# Tuning a nanobody against an Ignavibacteria NTPase, one round at a time

The target is an NTPase from Ignavibacteria bacterium.

Target sequence: MNKKIFIYSDKVKSGKTTNLFRWITKQDSVAGILQPVVDEKRFIYSIVDKNLIQLQIDEEQSKKLAENELVRIGSYIFLKSGFEKAQQILKRDLEKNFKWFIVDEIGPLELNGDGLEPTFSEFLTTLHNIESNLVLVVRDKLLSEVIKKYNLEDKFELWKPALNDLQNLTENLL

Starting nanobody, the binder: QVQLVESGGGLVQVGGSLRLSCVVSGSTGVPIYFGWYRQAPGKRREMVADILLDGSAEYAGSVKGRFTISRDNAKKTSYLQMNNVKPEDTGVYYCRLSQSGSYWGQGTQVTVSS

In silico complex, binder last:
Amino acid sequence: MNKKIFIYSDKVKSGKTTNLFRWITKQDSVAGILQPVVDEKRFIYSIVDKNLIQLQIDEEQSKKLAENELVRIGSYIFLKSGFEKAQQILKRDLEKNFKWFIVDEIGPLELNGDGLEPTFSEFLTTLHNIESNLVLVVRDKLLSEVIKKYNLEDKFELWKPALNDLQNLTENLL
Amino acid sequence: QVQLVESGGGLVQVGGSLRLSCVVSGSTGVPIYFGWYRQAPGKRREMVADILLDGSAEYAGSVKGRFTISRDNAKKTSYLQMNNVKPEDTGVYYCRLSQSGSYWGQGTQVTVSS
Repeated sequence: MNKKIFIYSDKVKSGKTTNLFRWITKQDSVAGILQPVVDEKRFIYSIVDKNLIQLQIDEEQSKKLAENELVRIGSYIFLKSGFEKAQQILKRDLEKNFKWFIVDEIGPLELNGDGLEPTFSEFLTTLHNIESNLVLVVRDKLLSEVIKKYNLEDKFELWKPALNDLQNLTENLL
Repeated sequence: QVQLVESGGGLVQVGGSLRLSCVVSGSTGVPIYFGWYRQAPGKRREMVADILLDGSAEYAGSVKGRFTISRDNAKKTSYLQMNNVKPEDTGVYYCRLSQSGSYWGQGTQVTVSS
């Protein structure tokens, strides 16, 4: 069987999500979620629904919510409901058999059983039944831990999106 | 069905400013991409600027430092602020939702006069 798991790994703030957005604009069969920063706050973006889902909030907003509605890591405050919606999207859209499926990102929360867990672990168990190519976004410093936690040894390829503007310029000619 | 409407074009003096808008309507979500292109008479269409959903923008060298692209995700709108305009900025300006494909808006005419 061909390998179905591609890991896009690079340093923090290397523009991985931005590069994926630009790459997605060149593809015709992509699903999944990304976590863009918009106006200094992180969101969930559903590729299929084409919507932004609130994820990161500030301290003032958090005061209106119970602690069991929140996920805290460092100075960041996230809505649990944002991750719950992301988990629903992962379950719903994987079975639609898109050519590419993006999970941006697997990080410290998932390593500790939070964020996209448990859904992401369950998602991996179903991938062998699906034709999709999975793209996982992982910070370089966490790559070894992610490979170990999810038993990905010999099951993935390191990957980067191809970014080339020459095709776009050519298509703009008559 | 998705539709693009460019607006804000017109006559502007050399060194002046103009702001273009591109509004997306129809049954679509928040676009990942807005691109602004222009076509002068007798010339090819060229990219002017584009912007991704996260606000990351790129500019053609000829407009860098003079034009600013922005977007409002809630309004599904992109803006092109044109400052310090030059005669070579004259042309029809178009908006796109992808870097490829055949869909274009109707365009908006910008004419720079001395």

The structures and the binding effects described here are all computed predictions; none was measured in a laboratory. Residues are numbered sequentially along each chain, not by an antibody scheme.

## Round 1: S56L + Q99Y

Each round altered the parent sequence, meaning the best design so far; here that was the starting nanobody. In CDR3, the binder's Q99 made a hydrogen bond to the target's T25. In CDR2, S56 had only slight contact with T18. The substitutions put a greasy leucine at 56 and a large aromatic ring at 99.

Predicted binding was much weaker, so the parent sequence stayed as it was. The model gave no reliable placement for either new side chain. The added bulk may have been hard to fit, but the pair was not separated.

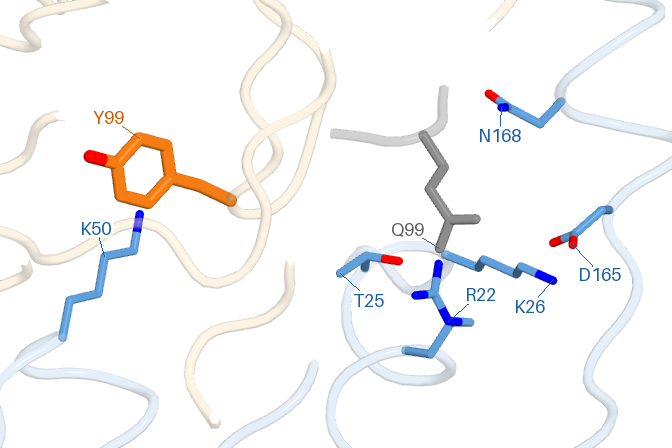
Q99Y laid onto the earlier design's pose, with the old side chain in gray, the new one in orange and target residues, including T25 and K50, in blue. In every panel, a dashed line is a polar contact in that particular model; the text follows the consensus of the predictions, so the two can differ.

## Round 2: I32K + D54W

The binder's I32, in CDR1, rested against the target's F21 and Y45, a largely hydrophobic patch. D54, in CDR2, held a hydrogen bond to T18. This round offered the patch a charged lysine and replaced the small acid with tryptophan.

The pair came out far behind in the prediction and was dropped. No dependable pose emerged to show new contacts. Placing a charge against a hydrophobic patch is usually costly, which may have contributed, though D54W changed at the same time.

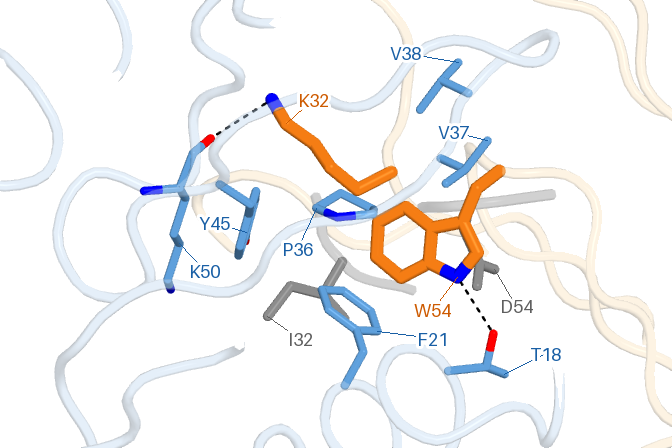
I32K and D54W near the target's F21, Y45 and T18.

## Round 3: V30F + D50W

V30 met the target through its backbone, with hydrogen bonds to Y45 and to the backbone of K50. D50 formed a salt bridge with the target's R22. Both positions received large aromatic side chains.

The predicted effect was strongly negative, and the parent sequence was kept. The new contacts could not be modelled with confidence. Tryptophan carries no negative charge to pair with R22, a plausible part of the loss, but V30F could have contributed too.

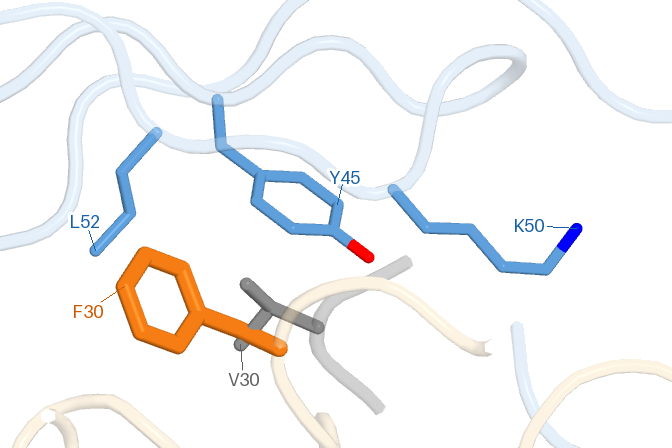
V30F beside the target's Y45, K50 and L52.

## Round 4: V30T + L52V

The same backbone hydrogen bonds were at stake at position 30, this time with a small polar threonine. In CDR2, L52 lay against the target's T18, F21 and R22; valine is slightly shorter.

Predicted binding was improved, and both substitutions entered the parent sequence. T30 kept both backbone hydrogen bonds, while V52 kept F21 and R22 but lost T18. Nearby, the side chain of S98 gained a hydrogen bond to the backbone of T25, and Q99 exchanged its bond to T25 for contact with K50. The smaller side chains may have let the loops settle differently; which substitution mattered more is unknown.

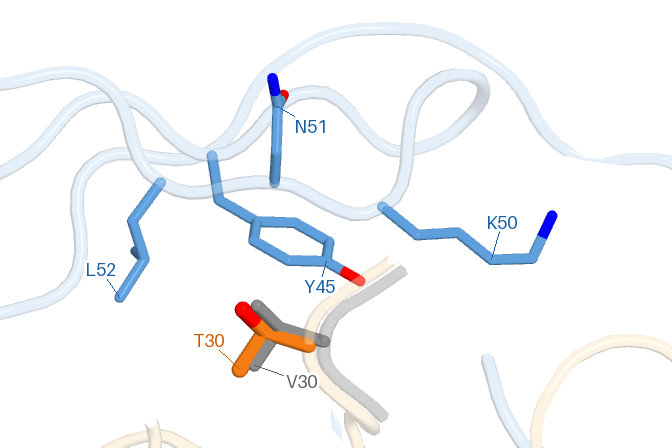
V30T at the target strand carrying Y45, K50 and L52.

## Round 5: D50E

This substitution stood alone. D50 paired with the target's R22, and glutamate keeps the negative charge on a slightly longer side chain.

Predicted binding was reduced, so D50 remained. E50 still formed the salt bridge and also touched N168, while the binder's Y37 and W104 reached L173. However, T30 lost its backbone hydrogen bond to Y45, and S98 lost its bond to T25. The extra length probably suited the surrounding arrangement less well, even with the charge preserved.

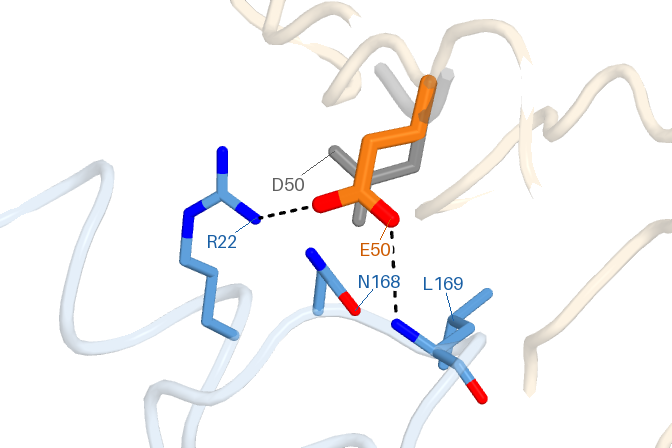
D50E facing the target's R22, with N168 and L169 nearby.

## Round 6: T30K + D54T

T30 contributed backbone hydrogen bonds to Y45 and K50, and D54 bonded to T18. The substitutions introduced a long, positively charged side chain at 30 and a small, neutral one at 54.

The pair came out behind in the prediction and was not carried forward. K30 kept the backbone link to K50 and touched L52, but lost the bond to Y45. T54 retained its hydrogen bond to T18 and added contacts with F21 and P36, while L53 lost P36. A lysine close to the target's own K50 may have been unfavorable, but the two changes cannot be told apart.

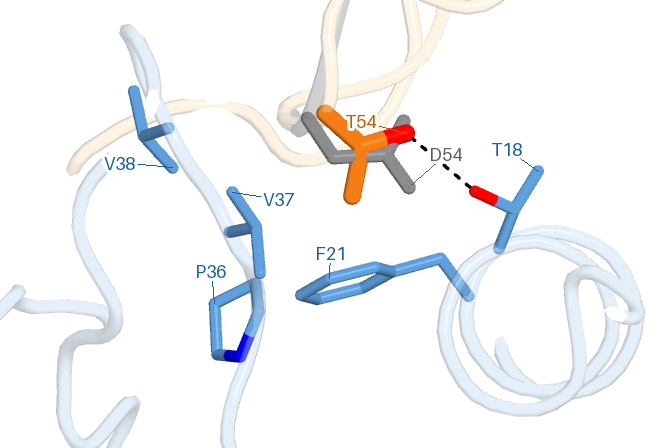
D54T near the target's T18, F21 and P36.

## Round 7: D50Y

Again D50 changed alone. Its salt bridge with R22 was replaced by the prospect of an aromatic ring with a polar hydroxyl.

Predicted binding was far weaker, and the parent sequence was unchanged. No trustworthy pose was available. Since tyrosine is ordinarily neutral, losing the charge partner for R22 is the likeliest explanation.

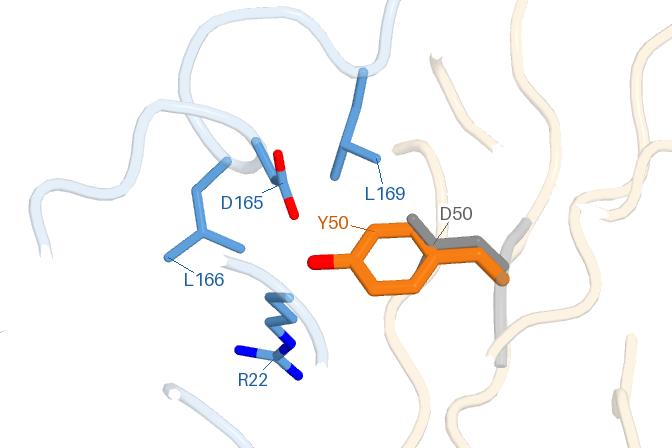
D50Y near the target's R22 and D165.

## Round 8: T30Q + D50E

D50E returned, now accompanied by a longer polar side chain at position 30. The parent's contacts were T30's two backbone hydrogen bonds and D50's salt bridge with R22.

The predicted effect was strongly negative, and neither substitution was kept. E50 held the salt bridge, and Q30 held the backbone bond to K50 but not the one to Y45. Y37 and R96 found new contacts at T170 and L169, while Y33 lost T25 and L53 lost P36. D50E alone had given a smaller loss, so T30Q probably added to the harm in this combination.

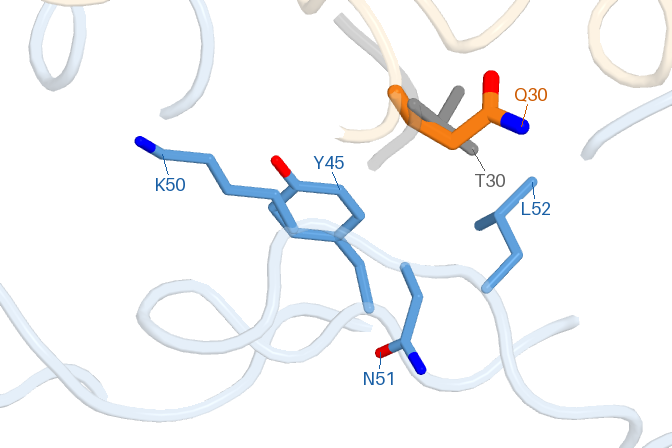
T30Q beside the target's Y45, K50 and L52.

## Round 9: D54M + S56L

D54 supplied a hydrogen bond to T18, and S56 sat lightly near T18 and R22. Both polar residues were exchanged for larger hydrophobic ones.

The design fell far behind in the prediction, leaving the parent sequence in place. The modelled pose was too uncertain to describe contacts. Methionine's side chain cannot replace aspartate's hydrogen bond, a likely cost, though S56L may share the blame.

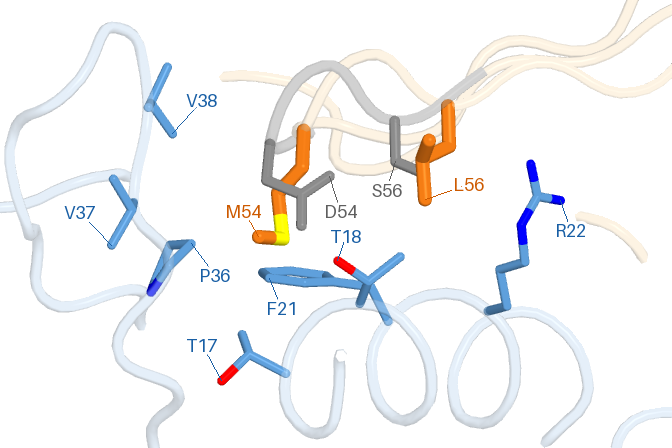
D54M and S56L near the target's T18, F21 and R22.

## Round 10: Y33F + S56D

Y33, in CDR1, lay against the target's T25; phenylalanine keeps the ring but removes the hydroxyl. At 56, aspartate brought a negative charge close to R22.

Predicted binding was much weaker, and both substitutions were discarded. Yet F33 still touched T25, and D56 gained contact with T18, a backbone hydrogen bond to R22 and a salt bridge with R22. W104 also reached L173. Against these gains, L53 lost P36 and S98 lost its bond to T25. The contacts do not clearly explain so large a drop.

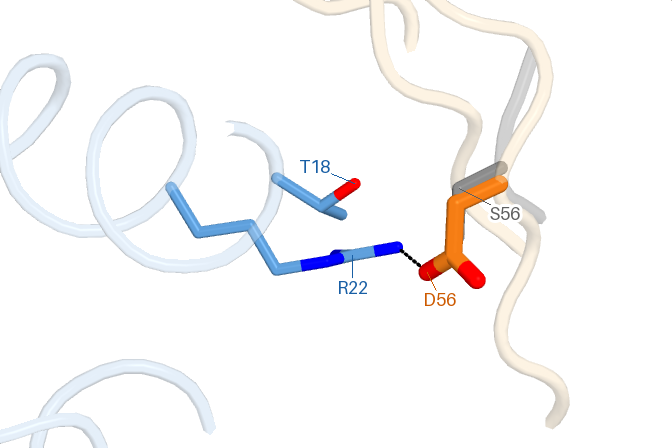
S56D facing the target's T18 and R22.

## Round 11: L53Y

L53, in CDR2, nestled among the target's F21, P36, Y45 and L52. Tyrosine offered a bigger, aromatic side chain with a polar end.

Predicted binding was greatly reduced, so L53 stayed. The model did not settle on a credible pose. The ring was probably too large for the space that leucine filled.

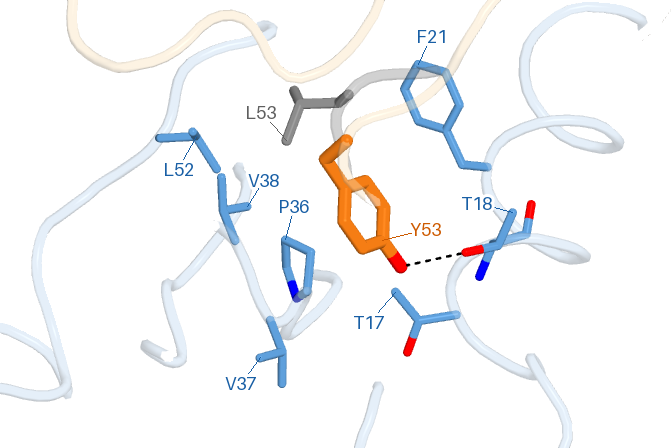
L53Y among the target's F21, P36 and L52.

## Round 12: F34L + S56N

F34, in CDR1, had no steady contact with the target, so F34L could act only indirectly. S56 had slight contact with T18 and R22; asparagine is larger and polar but uncharged.

This pair came out ahead in the prediction, and both substitutions joined the parent sequence. N56 settled against T18 and formed hydrogen bonds to R22 through both its backbone and its side chain. I32 also reached I24. Asparagine's polar reach plausibly helped, but F34L's share is unresolved.

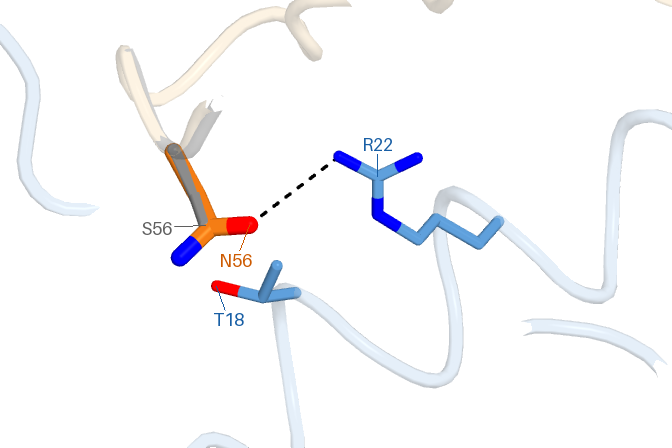
S56N beside the target's T18 and R22.

## Round 13: Y33I

Position 33 changed alone. Y33 touched T25, and isoleucine replaced its flat ring with a smaller, branched hydrophobic side chain.

Predicted binding was far stronger, and Y33I was carried forward. I33 met both R22 and T25, and V52 gained contacts with T18 and F21. Some contacts disappeared: T30's backbone bond to Y45, L53's contact with L52 and N56's backbone bond to R22. The compact side chain probably allowed a closer fit that outweighed them.

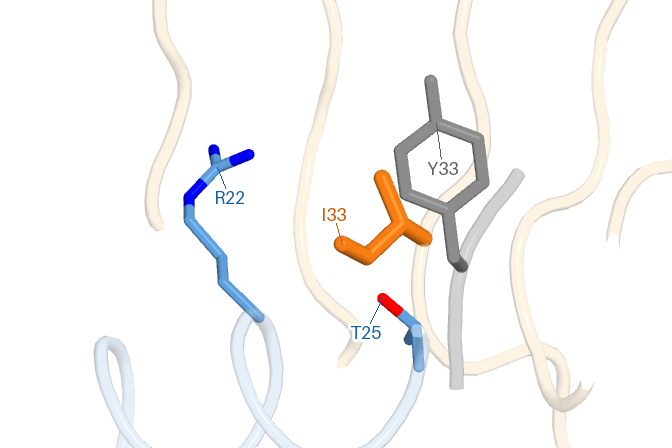
Y33I against the target's R22 and T25.

## Round 14: L53W

L53 now touched F21, P36 and Y45. Tryptophan would place a much larger aromatic side chain there.

The predicted effect was strongly negative, and the parent sequence kept L53. No reliable contacts could be assigned. Excess size is again the simplest inference.

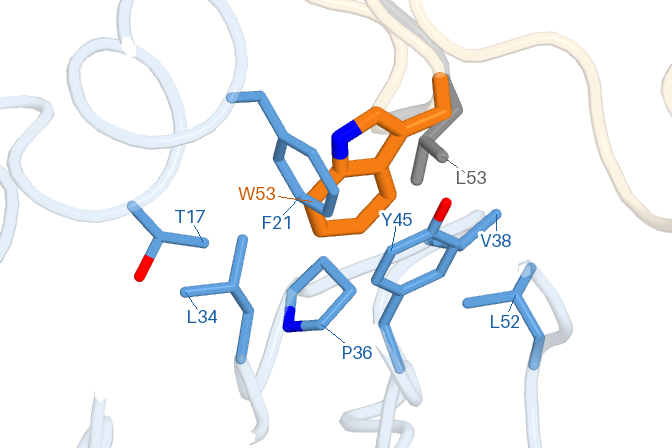
L53W laid onto the earlier design's pose, near the target's F21, P36 and Y45.

## Round 15: T30W + I32T

T30 retained its backbone hydrogen bond to K50, while I32 lay against F21, I24, T25 and Y45. The substitutions added a large ring at 30 and a smaller, more polar side chain at 32.

Predicted binding was weaker, and neither substitution was retained. W30 kept the backbone bond and touched L52. T32 still met F21 and T25 and gained a hydrogen bond to Y45, but lost I24. L53 gained L52 and lost P36, while Q99 touched K50. Reduced hydrophobic contact at 32 may have mattered, though T30W confounds the comparison.

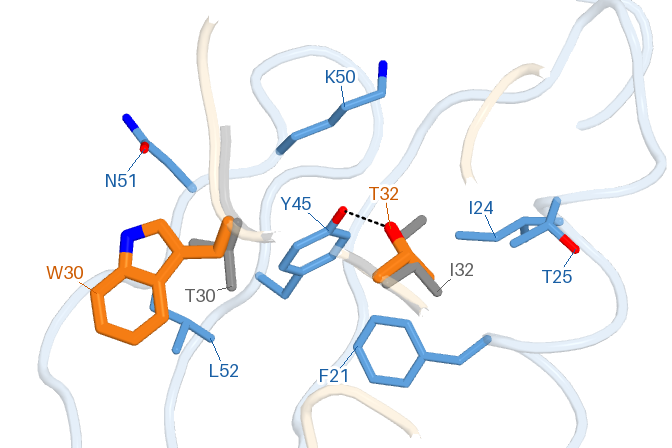
T30W and I32T near the target's F21, I24, Y45 and K50.

## The final design

The best design overall was the parent sequence left after Y33I. It carries V30T, L52V, Y33I, F34L and S56N, and its predicted binding is far stronger than the starting nanobody's.

Final nanobody: QVQLVESGGGLVQVGGSLRLSCVVSGSTGTPIILGWYRQAPGKRREMVADIVLDGNAEYAGSVKGRFTISRDNAKKTSYLQMNNVKPEDTGVYYCRLSQSGSYWGQGTQVTVSS

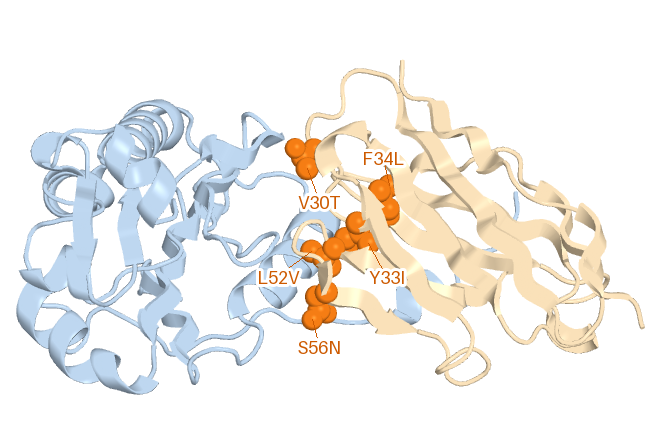
The whole final complex, with the target in pale blue, the binder in pale orange and the side chains that differ from the start as orange spheres.

## What this target wants from a binder

The predictions favor a compact hydrophobic center flanked by well-placed polar and charged groups. I32, I33, V52 and L53 form that center, meeting the target's F21, I24, T25, P36 and Y45 and the side of R22. Position 33 gives the clearest gain: isoleucine was favored over tyrosine. At 53, leucine was favored over both tyrosine and tryptophan. I32 fared better than lysine or threonine, though each came with another change.

R22 wants a negative partner, and D50 suits it best: glutamate kept the charge yet lost ground, while tyrosine did much worse. E58 also pairs with R22 in the final model but was never varied, as was the case for R96, which pairs with the target's E171.

At 54, the predictions favor keeping aspartate and its bond to T18, although every alternative was tested in a pair. Asparagine at 56 appeared in an improved pair, whereas leucine and aspartate appeared only in weakened ones. At 30, where the backbone does the bonding, threonine is the favored choice; lysine, glutamine, tryptophan and phenylalanine all accompanied losses.

The main things to avoid are oversized rings at 53, loss of the acid at 50, and the assumption that more contacts mean stronger predicted binding.